# Changes to an antibody Fv against the bacterial quinol monooxygenase YgiN

The starting design was an antibody Fv modelled against a largely helical face of YgiN. All structures and outcomes were computed, and none was measured.

Target sequence: MGRVVIACYAPRAGREEELHHLAREHVPRLRAEGLVTGREPIISVATDGTVVEVFEWVSEAAIAAAHESAAVRAMWDEFERVSTYVPIGSLTEAARLFSEFAPLPSVSATPPPGHE

Starting design: VH: DVQLQESGPSLVKPSQTLSLTCSVTGDSVTSGFQSWIRKFPGNRLEYMGYVGLFGYTNYNPSLKSRISITRDTSKNQYYLDLNSVTTEDTATYYCANWNFEYWGQGTLVTVSA VL: DIVLTQSPATLSVTPGNSVSLSCRASQSIDNFLHWYQQKSHESPRLLIKYASTSESGIPSRFRGRGRGTRFRLSINSVETEDFGMYFCQQSYRLPYTFGGGTKLEIK

Here is the predicted structure of the unmutated complex.
């Protein structure tokens, strides 16, 4: 039975862009290890800059197996260098009747050259 | 500016339980990952274990069932219990975050009668 | 458990000269090897992560290399502040393990 989790990452000062990059890679990297379902994550940003990710593990056993993967631990090591984990309840939005967050900023797309 | 500080007794008698606390300051909530490492006389370092996401724990098999690592995230504290100690458990005990980037100052624990 | 063998056990050097420290793993650990410095009465300090990546604030004279089973830490133009113990540590497989250390001392 899958497990849906909410993970909140508060960026360290000056590391916001690095955190955004890691957040976009997180579920794809876990999926390559067979640890998460095919459900796409929802990645958002709180007003204080905290990244909020909702994603689905394939099972409770997959959570334990993630800790046994050197590649996954290396990825989490990079998260720790740029952020800290915080509980969802610590966010101002979590106290509201409806918790609203901004979407994670998209990477800019540049038009192909040659239209001039 | 994360600081870790170990606290607990400096002397423990054989057969007792060694209990240490790691207090973390400088972050609002610890990473949820915390490790304990010890350094024996003669400069040998030994990874003891860590606590990770969702209550996951990993313990060095050399410590078998003698070790317990727990946490209280509301206090930003982590705890080491090592049961049934012998004089061979005399060491300097460090807490560290999981990637071993931040270390406490270490606390020497002597096990003697 | 993965055994890390460090050599030499002690390395005496005159400041200004360069040295190289060895760490050998009992099985392939890819690049999951990290180097630490520990001076007297201090805690270990991370220098190099993942074989070759310098930690923030580490002088460029510290360089790591290697993959698989053989790793080296080089210190170009050793300074007096560099003397102390050096440890390697693997994060490829739990339990994490450390090498026995190399003491770098003044000649």
């Amino acid at each position: 039975m899958g497990r849906v989790v909410i993970a909140c990452y508060a960026p360290r000062a000056g590391r916001e862009e690095e955190l955004h990059h890691l957040a976009r890679e997180h579920v794809p990297r876990l999926r390559a290890e067979g640890l998460v379902t095919g459900r796409e994550p929802i990645i958002s940003v709180a007003t204080d800059g905290t990244v909020v990710e909702v994603f689905e593990w394939v099972s409770e056993a997959a959570i334990a197996a993630a800790h046994e993967s050197a590649a996954v631990r290396a990825m989490w090591d990079e998260f720790e260098r740029v952020s800290t984990y915080v509980p969802i309840g610590s966010l101002t939005e979590a106290a509201r009747l409806f918790s609203e967050f901004a979407p994670l900023p998209s990477v800019s797309a540049t038009p192909p050259p040659g239209h001039e | 500016d994360v600081q870790l500080q170990e606290s607990g007794p400096s002397l423990v008698k054989p057969s007792q339980t060694l209990s240490l606390t790691c207090s973390v300051t400088g972050d609002s909530v610890t990473s949820g990952f915390q490790s304990w490492i010890r350094k024996f006389p003669g400069n040998r370092l030994e990874y003891m274990g860590y606590v990770g996401l969702f209550g996951y724990t990993n313990y060095n098999p050399s410590l078998k069932s003698r070790i317990s690592i727990t946490r209280d995230t509301s206090k930003n504290q982590y705890y080491l219990d090592l049961n049934s100690v012998t004089t061979e458990d005399t060491a300097t005990y460090y807490c560290a975050n999981w990637n071993f980037e931040y270390w406490g100052q270490g606390t020497l624990v002597t096990v003697s009668a | 458990d993965i055994v890390l063998t460090q050599s030499p056990a002690t390395l005496s050097v005159t400041p200004g000269n360069s040295v190289s420290l060895s760490c050998r793993a009992s099985q392939s650990i890819d690049n999951f090897l990290h180097w630490y410095q520990q001076k007297s009465h201090e805690s270990p300090r991370l220098l190099i992560k993942y074989a070759s990546t310098s930690e923030s604030g580490i002088p460029s004279r510290f360089r790591g290399r290697g993959r698989g089973t053989r790793f080296r830490l080089s210190i170009n133009s050793v300074e007096t502040e560099d003397f102390g113990m050096y440890f390697c540590q693997q994060s490829y497989r739990l339990p994490y393990t450390f090498g026995g250390g190399t003491k770098l001392e003044i000649k």

Numbering is sequential along each chain. H: and L: mark heavy- and light-chain residues, and target residues have no prefix.

H:F33 and H:L53 lay against W76 and Y85, H:F54 against V5 and I63, and H:Y50 and H:Y56 against H67. H:W98 covered R73, W76 and D77, while light-chain loops hydrogen-bonded to R73 and D77. Each mutant was compared with the parent sequence, the best design up to that point.

## H:Y50S + H:Y56F + H:N58R

This mutant was predicted to bind far less strongly than the parent sequence. Both tyrosines had rested on H67, and H:Y56 had hydrogen-bonded to E68, which H:N58 only grazed. The mutant could not be placed reliably, so the cost of losing a ring and a hydroxyl could only be inferred.

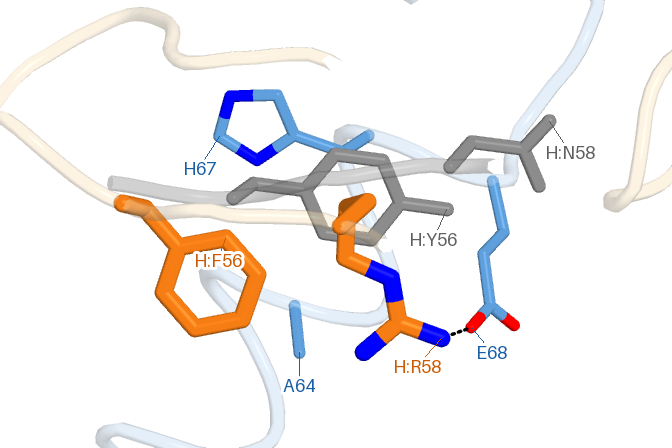
H:Y56F and H:N58R beside A64, H67 and E68, with old side chains gray, new ones orange and target residues blue. Here and below, any dashes link polar atoms that lie close in one sampled model; the text goes by what most predictions agree on, which may be fewer bonds.

## H:S31D + L:E55Q + L:L94E

Against the target, this mutant showed a large loss in computed affinity. H:S31 had touched Y85, while the light-chain pair had made little contact. The new pose was uncertain, though nearby E80 and E68 may have repelled the added carboxylates.

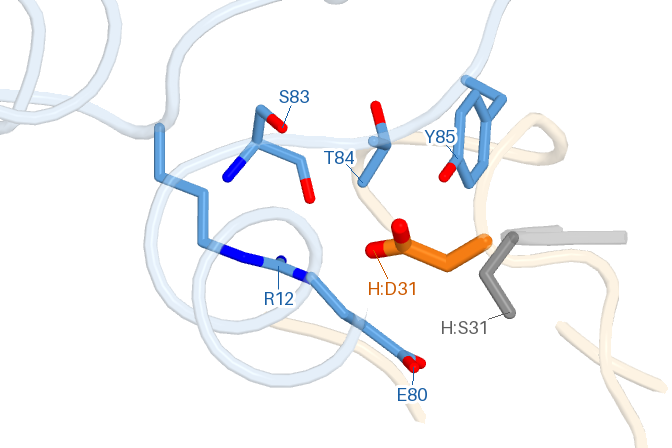
H:S31D laid onto the earlier pose, near R12, E80 and Y85.

## H:G32P

Owing to H:G32P, the modelled complex strengthened. Glycine had made no stable contact, whereas proline settled against Y85 and may also have stiffened the loop. H:W98 lost its hydrogen bond to E80, but the change was carried forward.

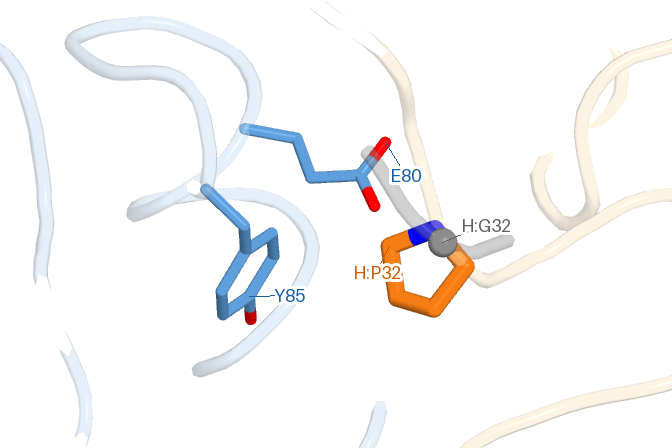
H:G32P with E80 and Y85.

## H:L53F + H:Y56R + L:L94I

These changes sharply reduced predicted binding. H:F53 added contact with Y85, and L:I94 touched R73 instead of E68. H:R56 formed a salt bridge with E60 but gave up the tyrosine's contact with A64 and hydrogen bond to E68, possibly a poor trade.

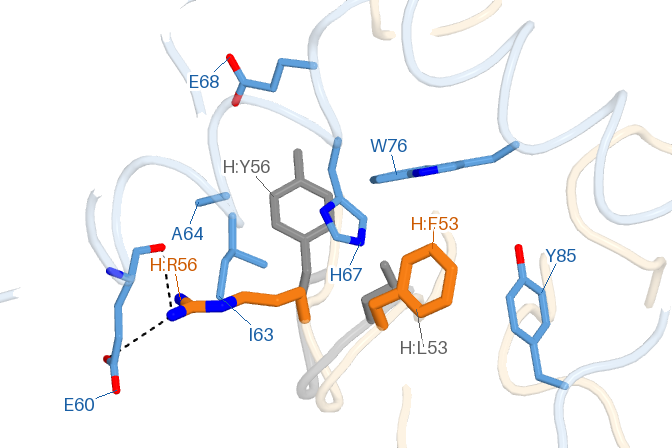
H:Y56R and H:L53F with E60, H67, E68 and Y85.

## H:L53F + H:W98H + L:F32Y

This mutant was expected to bind more strongly than the parent sequence, and replaced it. H:F53 spanned H67, W76 and Y85, an aromatic patch plausibly suited to another ring. H:H98 traded a hydrogen bond to D77 for one to the R73 backbone, and the new hydroxyl of L:Y32 reached the A71 backbone. No single change could be credited.

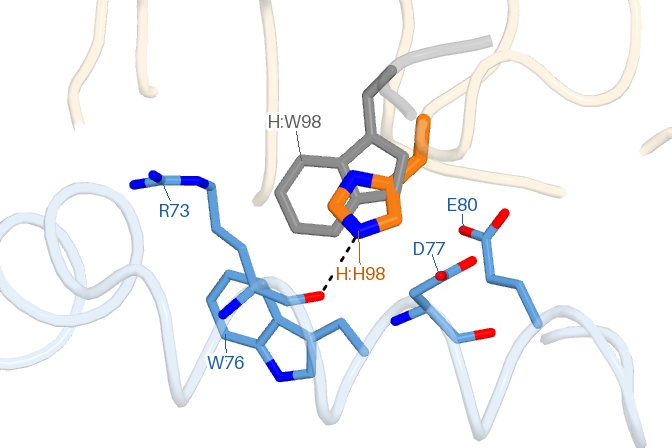
H:W98H with R73, W76, D77 and E80.

## H:S31R + H:F33V + H:F53V

The prediction here was a large loss in affinity. The valines apparently lacked reach: H:V33 lost W76 and E80, and H:V53 lost Y85. H:R31 turned a hydrogen bond with E80 into a salt bridge but brought positive charge close to R12.

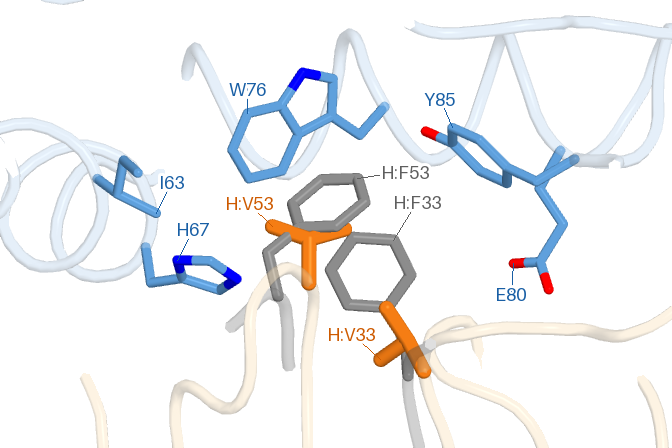
H:F53V and H:F33V with H67, W76, E80 and Y85.

## L:L94F

With L:L94F alone, the modelled complex weakened greatly. Leucine had rested against R73, whereas phenylalanine found no lasting contact, and H:H98 also lost its packing there. The ring probably fitted this site poorly.

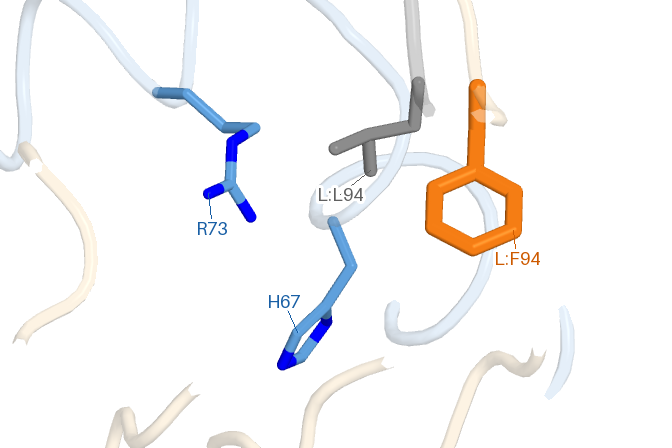
L:L94F with H67 and R73.

## H:N99S + H:E101A + L:Y92K

Together these changes boosted predicted binding, and all were kept. H:S99 still touched D77 but without asparagine's hydrogen bond, and L:K92 preserved the backbone bond to R73. H:A101, like the glutamate, only grazed R81. Elsewhere H:V29 gained V86, and H:N97 took over E80 from H:S31 and H:F33. Removing an acid may have suited the acidic D77 and E80, though this was not isolated.

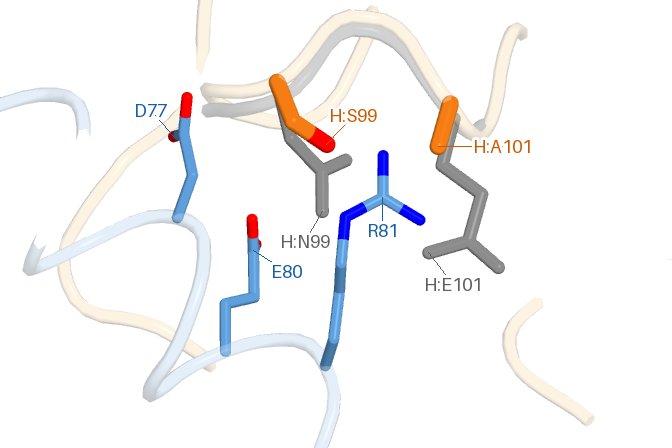
H:N99S and H:E101A with D77, E80 and R81.

## H:Y56W + H:S99G + L:Y50G

In the model, this mutant bound far less strongly than the parent sequence. The glycines gave up contacts with A74 and D77, and H:W56 kept none of the tyrosine's hold on A64, H67 and E68. The whole pose shifted, pulling H:F54 off V5.

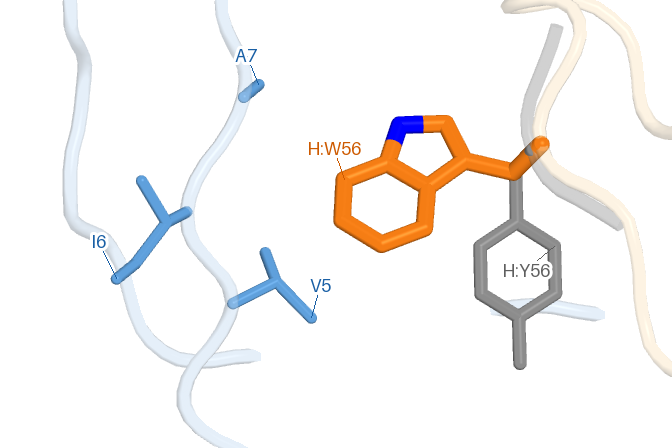
H:Y56W near V5, I6 and A7, with the old binder laid onto the new pose.

## L:L94F in the updated parent sequence

In this background, L:L94F gave a loss in computed affinity. Phenylalanine again failed to replace leucine against R73, and the backbone hydrogen bonds from L:S91 and L:K92 to that arginine disappeared. New bonds from H:H98 and H:S99 apparently did not compensate.

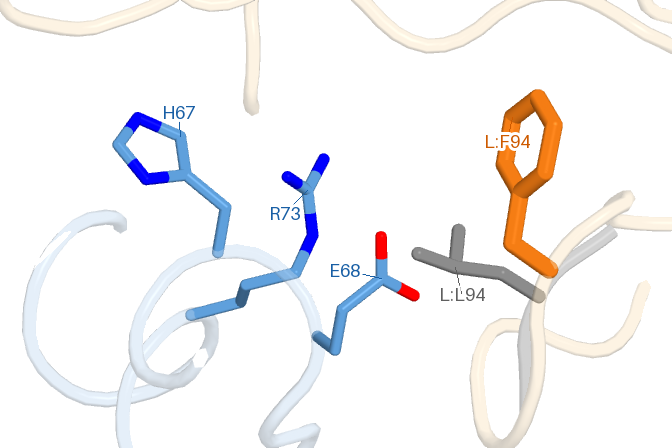
L:L94F with H67, E68 and R73.

## H:F33I + L:Y32W + L:Y50W

These changes left the predicted complex weaker. H:I33 still touched W76, and L:W32 spread over A70, A71 and A74. However, neither tryptophan reproduced the tyrosine hydrogen bonds to A71 and D77, suggesting that hydroxyls served better here than larger rings.

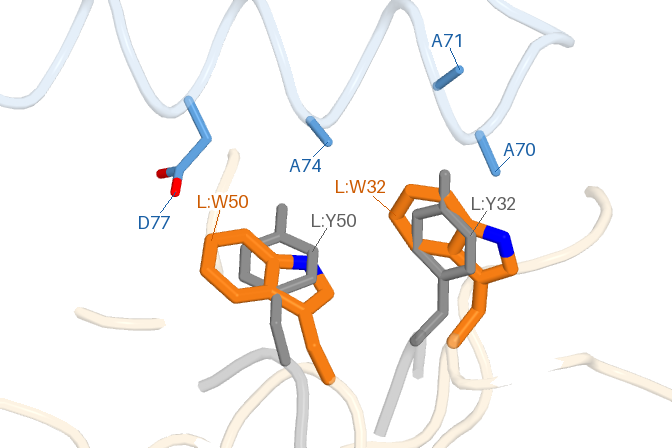
L:Y32W and L:Y50W with A70, A71, A74 and D77.

## H:Y50F + H:G52S + L:L94D

The net effect was to reduce predicted binding. L:D94 gained a salt bridge with R73, and H:S52 a hydrogen bond to H67. But H:F50 lacked the hydroxyl that had bonded to the H67 backbone, and H:F53 lost H67, which may have outweighed those gains.

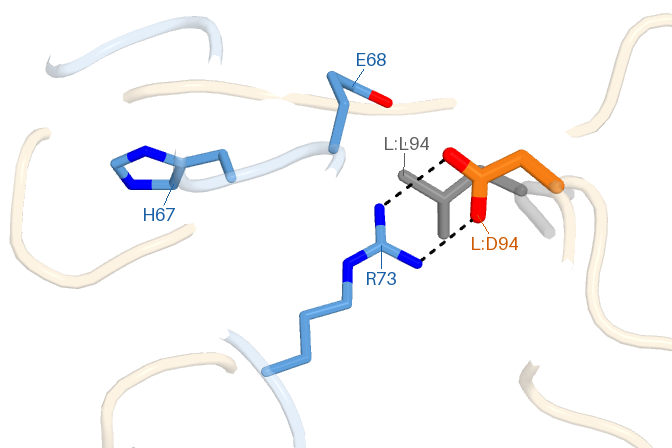
L:L94D with H67, E68 and R73.

## H:S31D + H:F53Y + H:Y56Q

This mutant was predicted to bind much less strongly than the parent sequence. H:F53 and H:Y56 had both lain against H67, and H:S31 had sat near E80, where an acid might be repelled. Without a reliable pose, the contacts could not settle the cause.

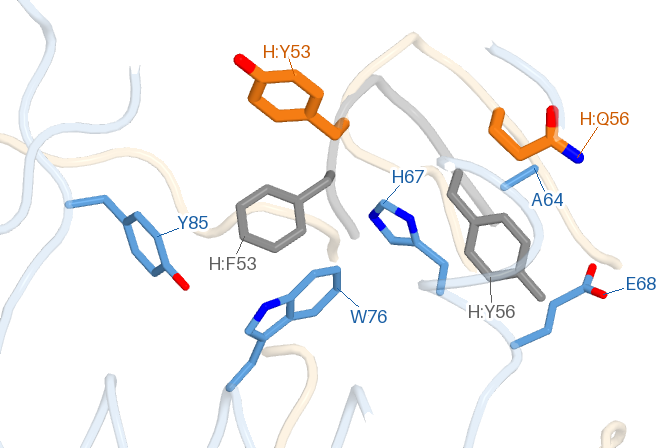
H:Y56Q and H:F53Y with H67, E68, W76 and Y85.

## L:K49L + L:Y50H + L:S91L

The computed result was a loss in affinity. L:L49 removed a positive charge beside R81, but also most of the contact there. L:H50 kept A74 without bonding to D77, and L:L91 lost the backbone bond to R73.

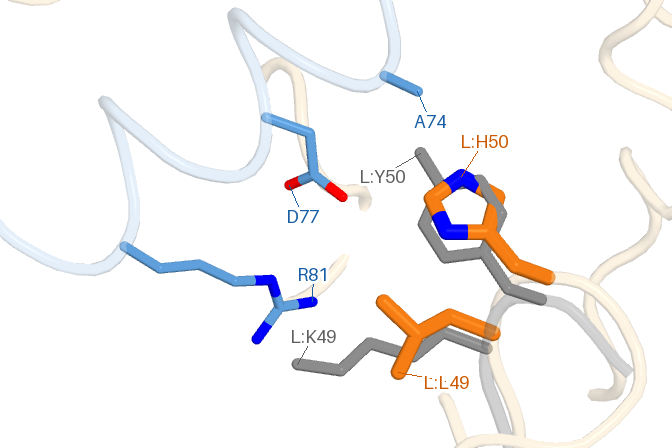
L:Y50H and L:K49L with A74, D77 and R81.

## H:F33M

After H:F33M, the modelled complex stayed about as strong as before. Methionine lost the ring's contact with W76, perhaps offset by new backbone bonds from H:H98 and H:S99 to E80. The change was not kept.

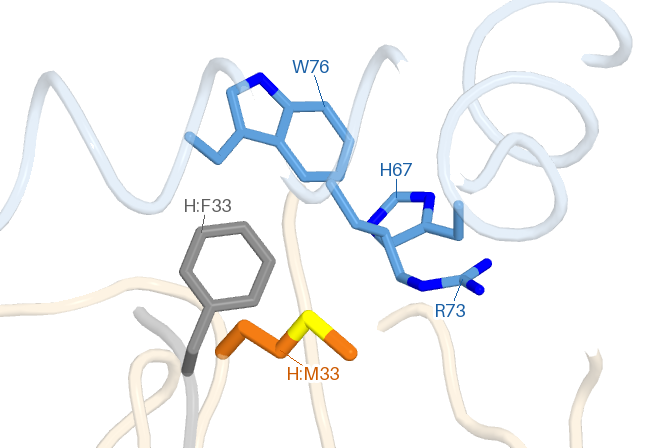
H:F33M with H67, R73 and W76.

## H:T30R

H:T30R essentially left predicted binding as it was. Threonine had brushed Y85, and arginine reached P87, an edge contact that seemed to add little. The parent sequence stood.

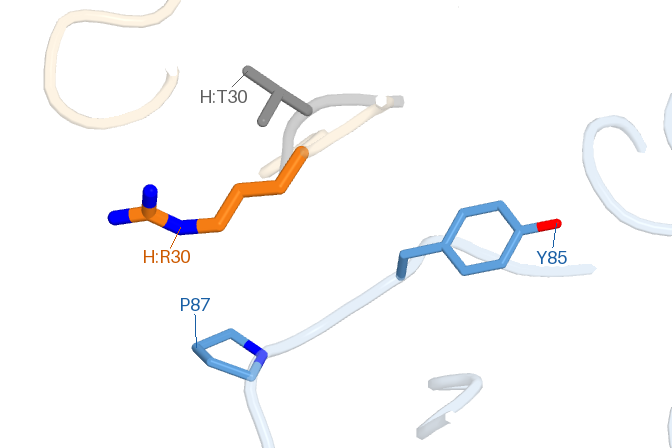
H:T30R with Y85 and P87.

## H:S99N + L:Y50R + L:K92L

This mutant was expected to bind less strongly than the parent sequence. L:R50 lost the tyrosine's hydrogen bond to D77 and formed no salt bridge in return. H:N99 still touched D77 and L:L92 still bonded to R73, but H:N97 let go of E80.

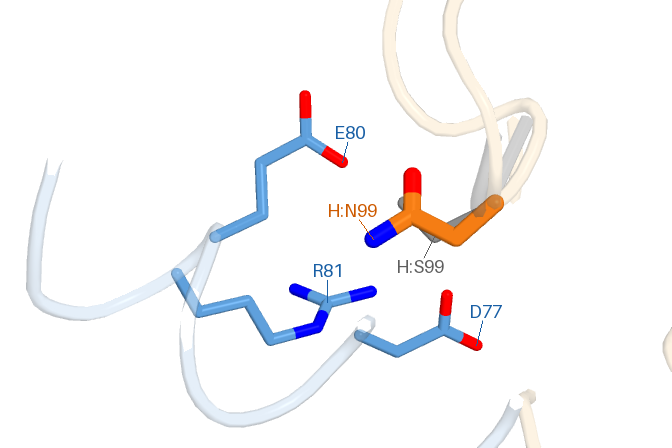
H:S99N with D77, E80 and R81.

## H:G52L + H:Y56W + L:Y32F

Owing to these changes, the modelled complex weakened. H:L52 gained contact with H67 and W76, but H:F53 lost its backbone bond to H67. H:W56 and L:F32 preserved packing while dropping the hydrogen bonds to E68 and A71, so added hydrophobic contact apparently did not replace polar pairing.

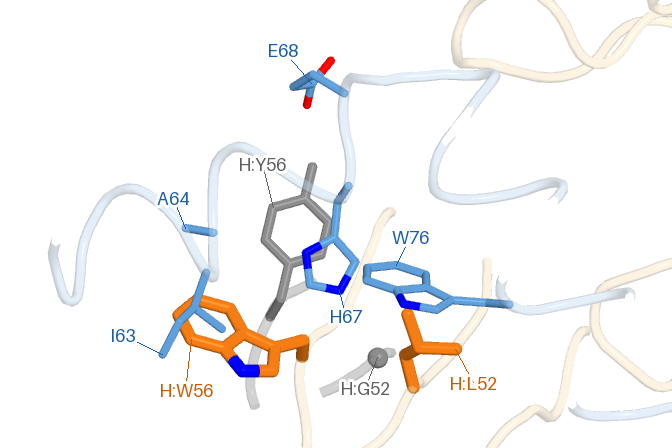
H:Y56W and H:G52L with A64, H67, E68 and W76.

## The final design

The best design was H:G32P + H:L53F + H:W98H + H:N99S + H:E101A + L:F32Y + L:Y92K. It had a confidently modelled interface and was predicted to bind far better than the start.

Final sequence: VH: DVQLQESGPSLVKPSQTLSLTCSVTGDSVTSPFQSWIRKFPGNRLEYMGYVGFFGYTNYNPSLKSRISITRDTSKNQYYLDLNSVTTEDTATYYCANHSFAYWGQGTLVTVSA VL: DIVLTQSPATLSVTPGNSVSLSCRASQSIDNYLHWYQQKSHESPRLLIKYASTSESGIPSRFRGRGRGTRFRLSINSVETEDFGMYFCQQSKRLPYTFGGGTKLEIK

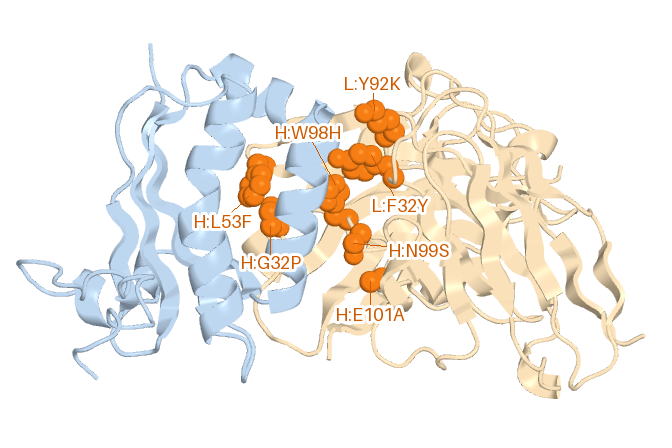
The final complex, with the target pale blue, the binder pale orange and changed side chains as orange spheres.

## What the predictions favored

On the heavy chain, the predictions favored rings against H67, W76 and Y85. Proline at H:32 was the only gain isolated by a single change, while phenylalanine at H:53 arrived with others. H:33 accepted phenylalanine or methionine. In the best design, H:F54 covered V5 and I63, and the polar H:N97, H:H98 and H:S99 lined R73, D77 and E80.

Tyrosines that both packed and hydrogen-bonded were favored at H:50, H:56, L:32 and L:50, facing H67, E68, A71 and D77 respectively, although that evidence came from combined changes. R73 was best held by leucine at L:94, tyrosine at L:96 and the backbone at L:91 and L:92.

The clearest thing to avoid was phenylalanine at L:94. Combinations that replaced the interface tyrosines, put charge at H:31, or shortened H:33 and H:53 to valine were also disfavored, even when they created a new salt bridge.